Student: The target is a putative molybdenum carrier protein from Gammaproteobacteria: MTLQRIISGGQTGADRGALDAALEAGFPCGGWCPDGRKAEDGPIDPRYPVEALPGAGYRKRTIRNIQDSDGTVIFSPGEPVGGSALTFAQCERLGKPCLVIDTSQYTPTRAAEVLEGTLQQRHIQVLNVAGSSEGRNPGIQTYVRETFGVLLGSGRRKESLVDR

The starting nanobody, numbered sequentially along its chain, is: QVQLVETGGGSVQAGDSLTLSCAASERISSFHKIGWYRQVPGKEREPVAALLKYETFPNYADSVEGRFTISRDNAKNTMYLRMSSLKPEDTAVYYCAASHNWRKIGEFDYWGQGTQVTVSS

A model of the two together, with the target as the first chain:
């Protein structure tokens, strides 16, 4: 596996699920969070190794995490909306690899297989994780934690183009 | 409804390049996925390359990665497959395929009629 580091903005849901899995696996993780460590459930717990970006709200820290990564995965039930749609558009504008994983279409195990194939094909070493917050889509934090738990614990086969 | 029309097929020699076009009756960006399949007589269709709406990079079958390039021109509603370093095993009918909505993995709603590519050794 080429992956060396997972980063996110530290928000509930997808962001935090990835950090939870990385911490559980002892895998390098971090990222930029908003000034004041802002998140939907209050200040981000110090156990999460994200760094506040001075003067930044959600938008600026998202751009910085995209820029600091080799690619971005966005977890969304169905088509991305709101902040997730904006994140995708920013990846396009910045010319950065980005994929959306439809949490309604894939189990966590299948999501991990898709992601592993993308990481290998695109040579991604630093992966930025984005997606829905837990408040917007309850259960997504667990889904993403499970996905990365599988990814970080595996030598899985590369997903074929047929399965997509 | 949606129409996909492939052009650009032909006969070439091993090592040559060839570019296929797929003209769509709708904007390429409206499809959840659009791509190229190929079929050798007596075998199942196999995927070659695809563009997914919510991925910023193309996807390729292992057998063509590094040799083929998929691209699109949204103004012309046209998708392209540039095939380089062609091999006899690339000989097949090439189909354009597309799907509008989130579908089960591997399902496509629309298919073109296909264009023949023949590669002689």
């Amino acid at each position: 596996m080429t992956l060396q580091r997972i980063i996110s903005g530290g928000q509930t849901g997808a962001d935090r699920g990835a950090l939870d899995a990385a911490l559980e696996a002892g895998f390098p993780c971090g990222g930029w969070c908003p000034d004041g460590r802002k998140a939907e459930d209050g200040p981000i717990d110090p156990r999460y190794p994200v760094e506040a970006l001075p003067g930044a709200g959600y938008r600026k820290r998202t751009i910085r995490n995209i820029q600091d990564s080799d690619g971005t995965v966005i977890f969304s039930p169905g088509e991305p909306v709101g902040g997730s749609a904006l994140t995708f558009a920013q990846c396009e504008r910045l010319g950065k690899p980005c994929l959306v994983i439809d949490t309604s279409q894939y189990t966590p195990t299948r999501a991990a297989e898709v992601l592993e194939g993308t990481l290998q094909q695109r040579h991604i070493q630093v992966l930025n994780v984005a997606g829905s917050s837990e408040g917007r889509n309850p259960g997504i934090q667990t889904y993403v934690r499970e996905t990365f738990g599988v990814l970080l614990g595996s030598g899985r086969r590369k997903e074929s183009l047929v399965d997509r | 409804q949606v129409q996909l029309v492939e052009t650009g097929g032909g006969s070439v020699q091993a090592g040559d390049s060839l570019t296929l076009s797929c003209a769509a009756s709708e904007r390429i960006s409206s499809f959840h996925k659009i791509g190229w399949y190929r079929q050798v007589p007596g075998k199942e269709r196999e995927p070659v390359a695809a563009l997914l709406k919510y991925e910023t990079f193309p996807n390729y079958a292992d057998s063509v990665e590094g040799r083929f390039t998929i691209s699109r021109d949204n103004a012309k509603n046209t998708m392209y497959l540039r095939m380089s370093s062609l091999k006899p095993e690339d000989t097949a009918v090439y189909y354009c395929a597309a799907s509008h909505n989130w579908r089960k993995i591997g399902e496509f709603d629309y298919w073109g009629q296909g264009t023949q590519v023949t590669v002689s050794s």

Tutor: Every structure and outcome here comes from prediction, with no affinities measured.

Student: Is the Y54A/N59D variant a weaker or stronger partner for the target?

Tutor: Far weaker, it is predicted, with no reliable pose. In CDR2, Y54 lies against target E79, P80, F88 and V100 and hydrogen-bonds to E79, while N59 touches target L161 and bonds to R164. Alanine removes the ring and aspartate adds a charge, so either could be responsible.

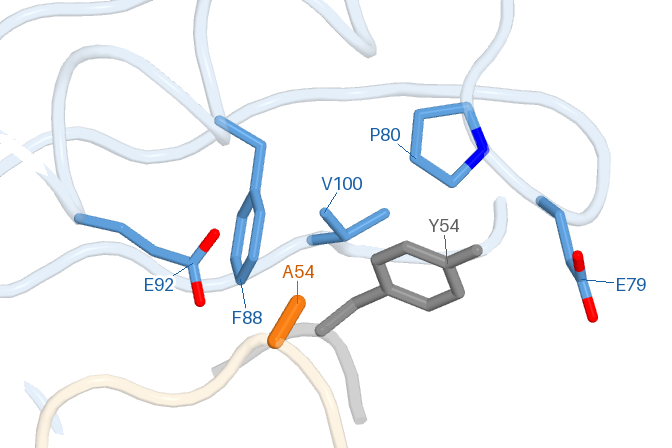
Y54A laid onto the earlier pose near target E79, P80, F88 and V100, with the old side chain gray, the new orange and target residues blue. Dashes in these pictures mark polar contacts in a single prediction; the text counts only contacts that most of the models share.

Student: State whether K33P/G106Y is favourable or unfavourable for binding.

Tutor: Favourable, as modelled, and it becomes the template. In CDR1, proline gives up K33's hydrogen bond to the target's R164 backbone. In CDR3, G106 grazes target R164, and the new tyrosine grazes T118 instead. The pose shifts: binder E55 gains a salt bridge to target R122, and binder F57 moves its packing from T118 and R122 toward G95 and K96. That resettling may explain the gain, but neither swap can be credited alone.

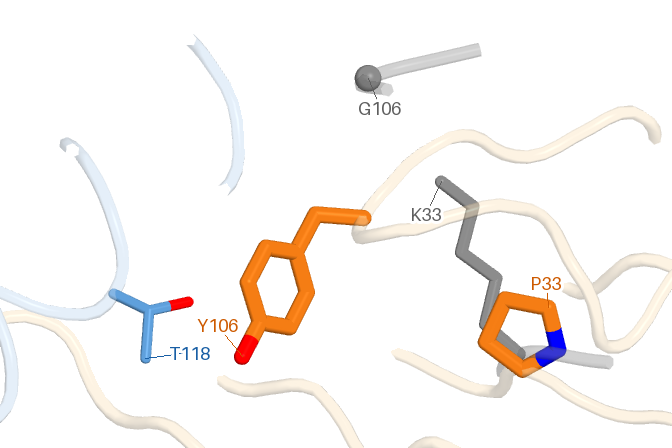
K33P/G106Y near target T118, with the old binder laid onto the new pose.

Student: What's the verdict on T56Q/E107W?

Tutor: Very unfavourable in the prediction, with no convincing pose. Binder T56 nestles among target F88, C91, E92 and C98, bonding to the K96 and C98 backbone. In CDR3, E107 forms a salt bridge with target R110. Both replacements are bulkier, and either may fit poorly.

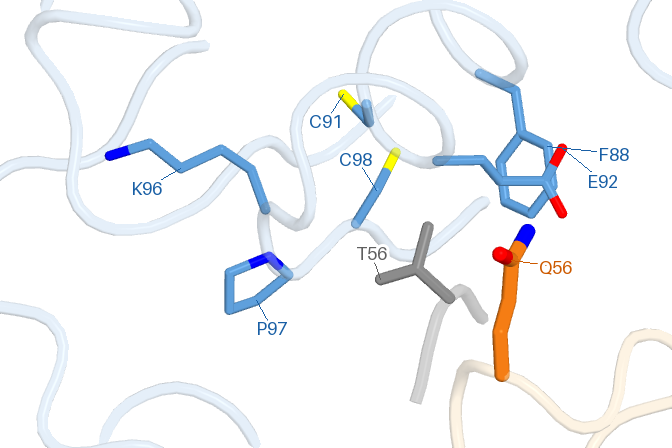
T56Q laid onto the earlier pose among target F88, C91, E92 and C98.

Student: Does N59H enhance binding to the target?

Tutor: No, it reduces predicted binding. N59 only brushes target Q121 and R122, whereas histidine rests on Q121 and hydrogen-bonds to it. The added contact doesn't explain the decline.

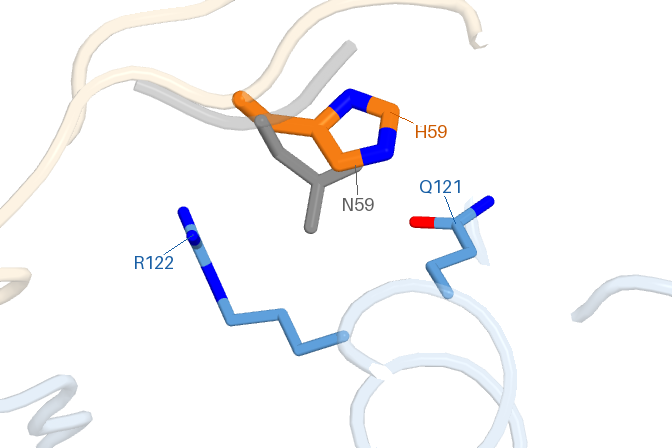
N59H beside target Q121 and R122.

Student: Is E55N/W102H a weaker or stronger partner?

Tutor: Much weaker, the modelling suggests, and no pose is trustworthy. Binder E55 touches target L99 and pairs with R122, while W102 in CDR3 covers target G78, E79 and D102. Losing the charge or shrinking the ring could each matter.

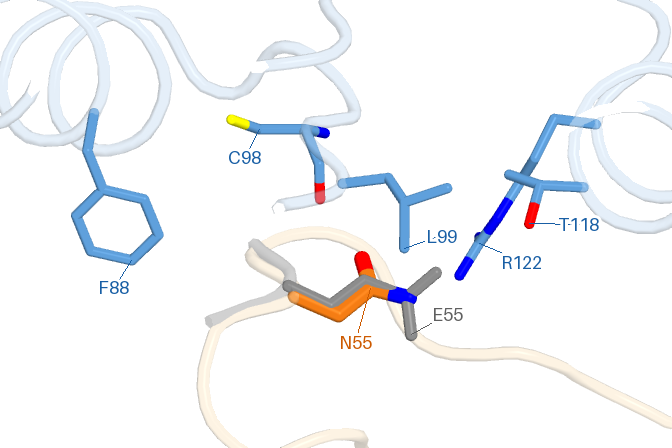
E55N near target L99 and R122.

Student: Is Y54D/P58V favourable or unfavourable?

Tutor: Strongly unfavourable as computed, with the pose uncertain. Aspartate would replace Y54's ring with a negative charge near target E79. Binder P58 bonds through its backbone to target R122, and valine might loosen that stretch of CDR2. The effects can't be separated.

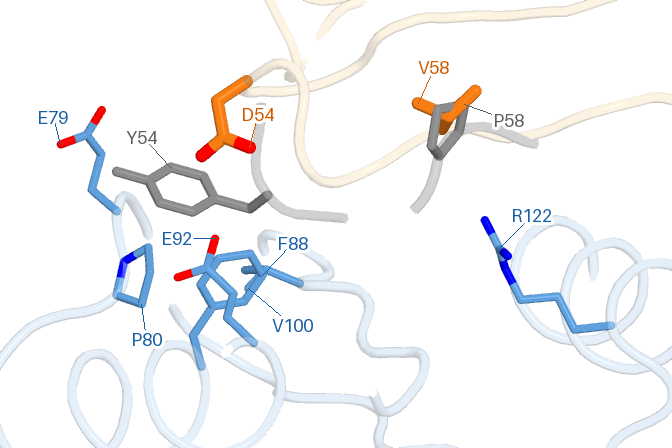
Y54D/P58V laid onto the earlier pose near target E79, F88 and R122.

Student: What's the verdict on Y54R/I105Q?

Tutor: Far weaker binding is expected, with no dependable pose. Arginine could in principle pair with target E79, but lacks tyrosine's ring. In CDR3, I105 sits against target L99, Y106 and V114, a largely hydrophobic patch that glutamine probably suits less well.

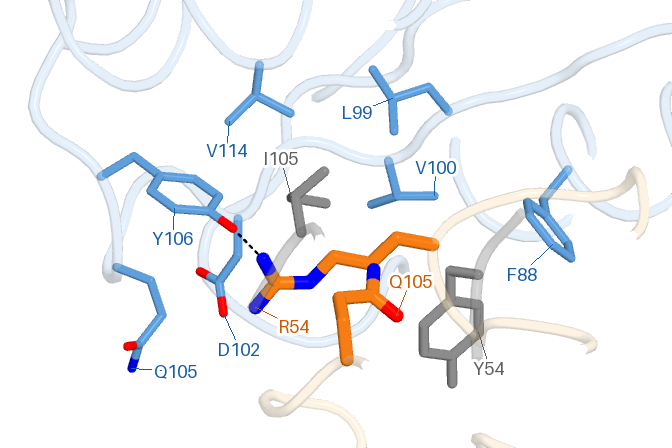
Y54R/I105Q near target F88, L99, V100, Y106 and V114.

Student: Does R103K enhance binding?

Tutor: No, predicted binding falls. In CDR3, R103 lies along target D102 and Q105 and forms a salt bridge with D102. Lysine keeps the charge but only skims them, and the pose shifts, breaking binder E55's bridge to target R122. Arginine's reach and flat tip seem to matter.

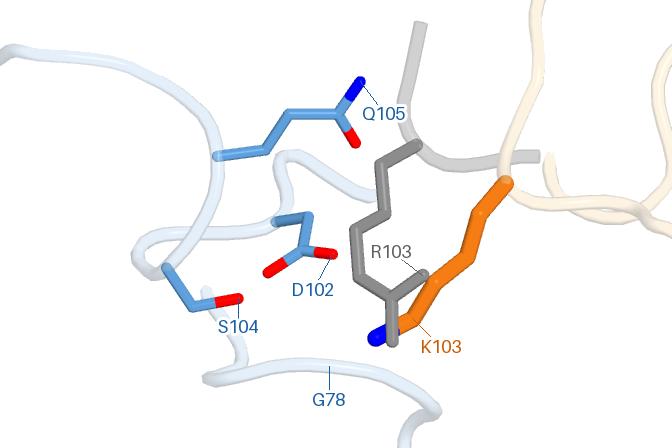
R103K near target G78, D102 and Q105.

Student: Is Y54I/E107V a weaker or stronger partner?

Tutor: Far weaker by prediction, without a credible pose. Isoleucine is hydrophobic but cannot make Y54's hydrogen bond to target E79, and valine cannot pair with target R110. This candidate doesn't tell those losses apart.

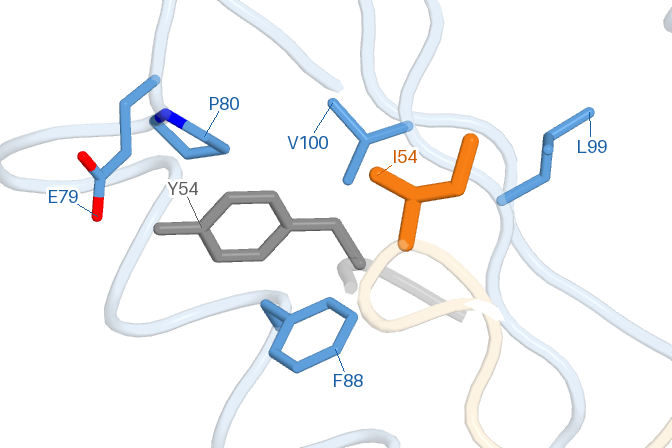
Y54I near target E79, P80, F88 and V100.

Student: State whether E107N is favourable or unfavourable.

Tutor: Neither; it looks neutral in the model, so the template stays. Asparagine loses E107's contacts with target Y106 and R110. The pose shifts, and binder F57 picks up target L99, T118 and R122, perhaps in compensation. The R110 salt bridge appears dispensable.

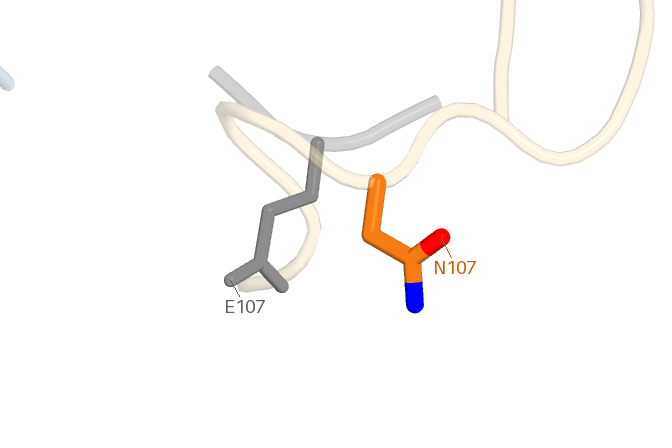
E107N with the old binder laid onto the new pose, and no target residue close enough to draw.

Student: What's the verdict on F57I?

Tutor: Favourable: predicted binding improves, and this is the new template. F57 rests on target G95, K96 and P97. Isoleucine lets go of G95 but adds packing against R122, keeping the backbone hydrogen bond to it. A compact, branched side chain may fit better between P97 and R122.

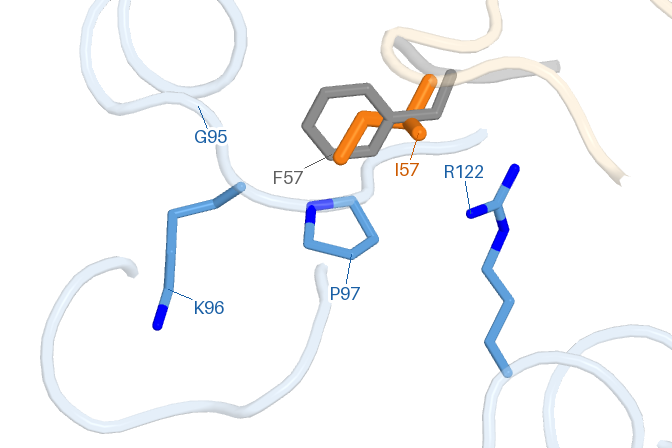
F57I near target G95, K96, P97 and R122.

Student: Does T56V/I105L enhance binding?

Tutor: No, modelled binding drops sharply. Valine keeps T56's packing but lacks the hydroxyl, and the side-chain bonds to the target's K96 and C98 backbone disappear. Leucine still touches target Y106 and V114 but loses L99 and I101. Both swaps look conservative, yet each removes something specific.

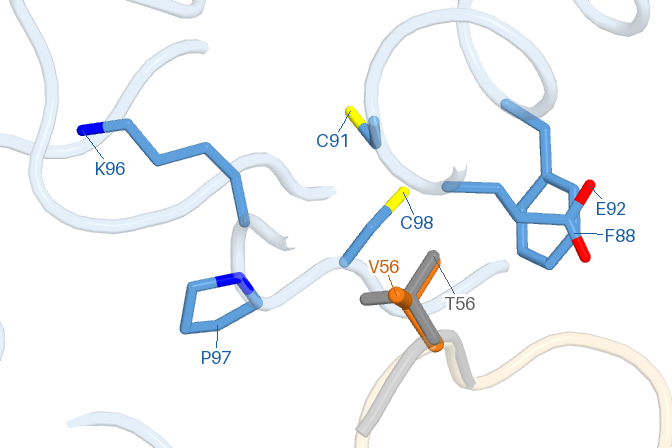
T56V among target F88, C91, K96 and C98.

Student: On this template, is N59H a weaker or stronger partner?

Tutor: Weaker again, according to the prediction. Asparagine and histidine both lie against target Q121 here, so the contacts offer no reason.

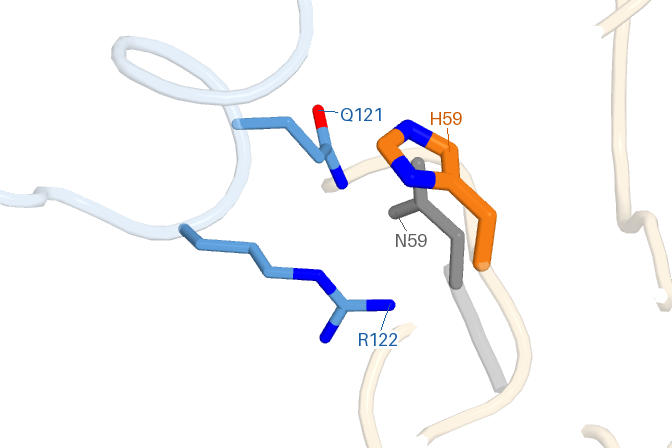
N59H next to target Q121 and R122.

Student: Is N59F favourable or unfavourable?

Tutor: Favourable in the model, and it becomes the template. Phenylalanine also lies against target Q121. Since histidine fares worse, a ring alone isn't enough. A nonpolar face may suit this spot, though the contacts don't establish that.

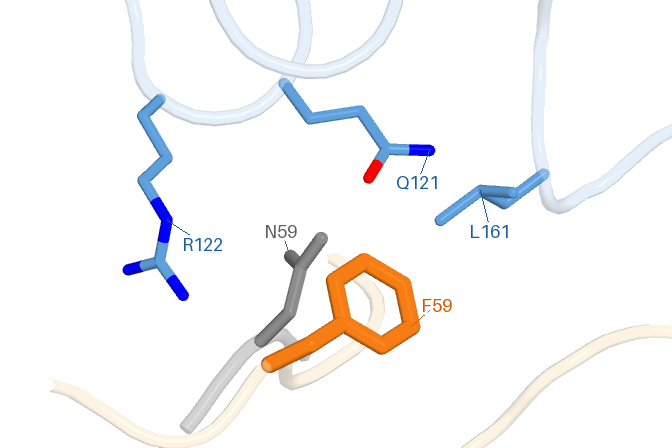
N59F near target Q121, R122 and L161.

Student: What's the verdict on I57T?

Tutor: Unfavourable, with weaker predicted binding. Threonine adds a hydrogen bond to target R122 but gives up isoleucine's packing on P97 and R122. Hydrophobic fit seems worth more here than the extra bond.

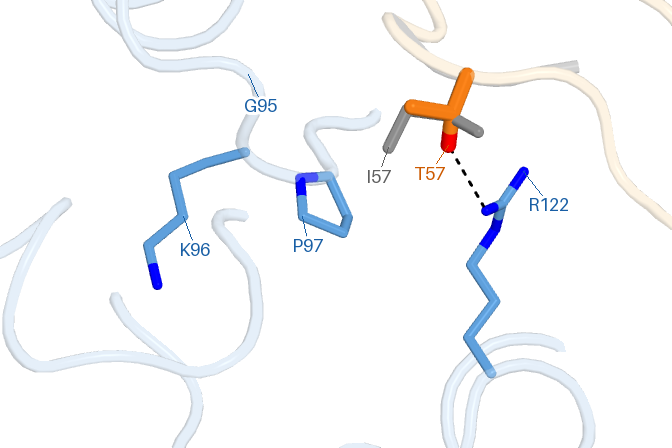
I57T near target P97 and R122.

Student: Does N101G/E107Y enhance binding?

Tutor: No, it is expected to reduce binding greatly, and no clear pose emerges. Glycine removes N101's hydrogen bond to target Q105 and may make CDR3 floppier. Tyrosine removes the bridge to target R110, but E107N tolerates that loss, so the glycine or tyrosine's bulk is the likelier cause.

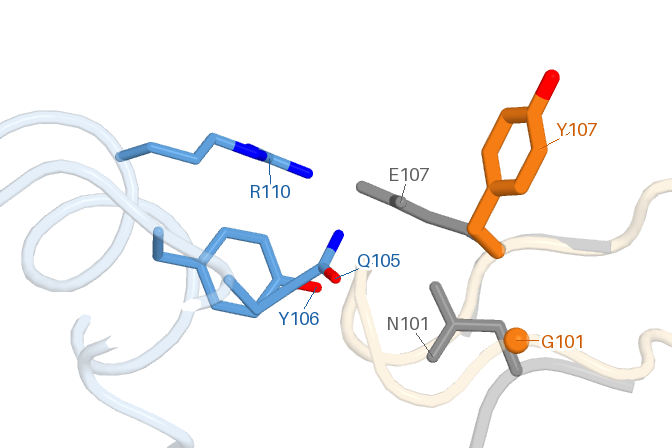
N101G/E107Y laid onto the earlier pose near target Q105, Y106 and R110.

Student: Is Y54H a weaker or stronger partner?

Tutor: Far weaker as computed, with no reliable pose, and this swap isolates the position. Histidine is smaller and more polar, and probably cannot both cover target P80, F88 and V100 and reach E79 as tyrosine does.

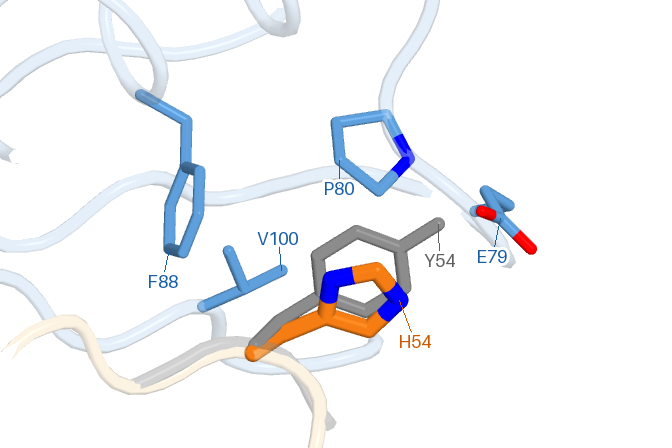
Y54H near target E79, P80, F88 and V100.

Student: State whether I105D is favourable or unfavourable.

Tutor: Very unfavourable by prediction, and the pose is no longer convincing. Aspartate would put a charge where isoleucine meets target L99, Y106 and V114. Burying it there is probably costly.

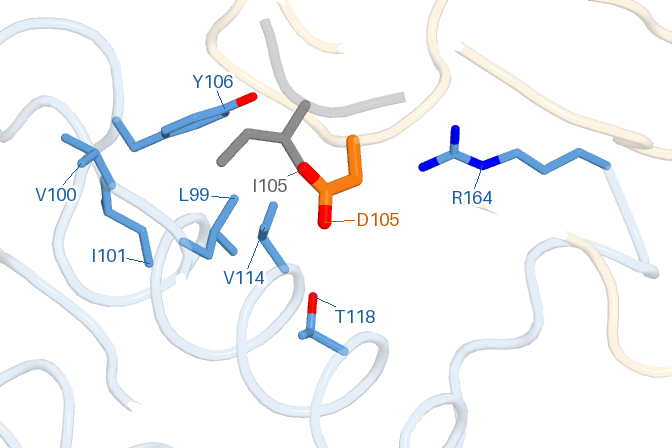
I105D laid onto the earlier pose near target L99, Y106 and V114.

Student: Which design comes out best overall?

Tutor: The one carrying K33P/F57I/N59F/G106Y. It is predicted to bind far better than the start, with a confidently modelled interface: QVQLVETGGGSVQAGDSLTLSCAASERISSFHPIGWYRQVPGKEREPVAALLKYETIPFYADSVEGRFTISRDNAKNTMYLRMSSLKPEDTAVYYCAASHNWRKIYEFDYWGQGTQVTVSS

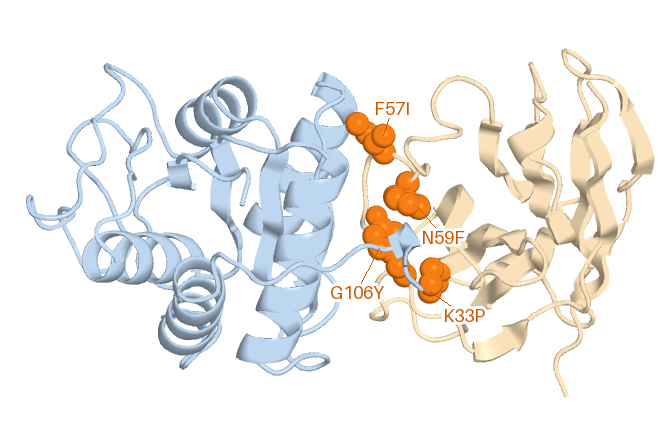
The final complex, with the target pale blue, the binder pale orange and side chains that differ from the start as orange spheres.

Student: So what does this target want from a binder?

Tutor: The predictions favour a CDR2 that runs along the target's C98 to V100 strand, held by backbone hydrogen bonds from Y54 and T56. They favour tyrosine at binder position 54, isoleucine at 57 against target P97 and R122, and phenylalanine at 59 against Q121. In CDR3, they favour arginine at 103 for target D102 and isoleucine at 105 for the patch around L99, Y106 and V114.

Binder E55, T56, P58, N101 and W102 look worth keeping, though they change only in pairs, just as P33 and the binder's Y106 arrive only together. Binder E107's salt bridge seems optional. The predictions argue against replacing Y54, and against threonine at 57, histidine at 59, lysine at 103 and aspartate at 105.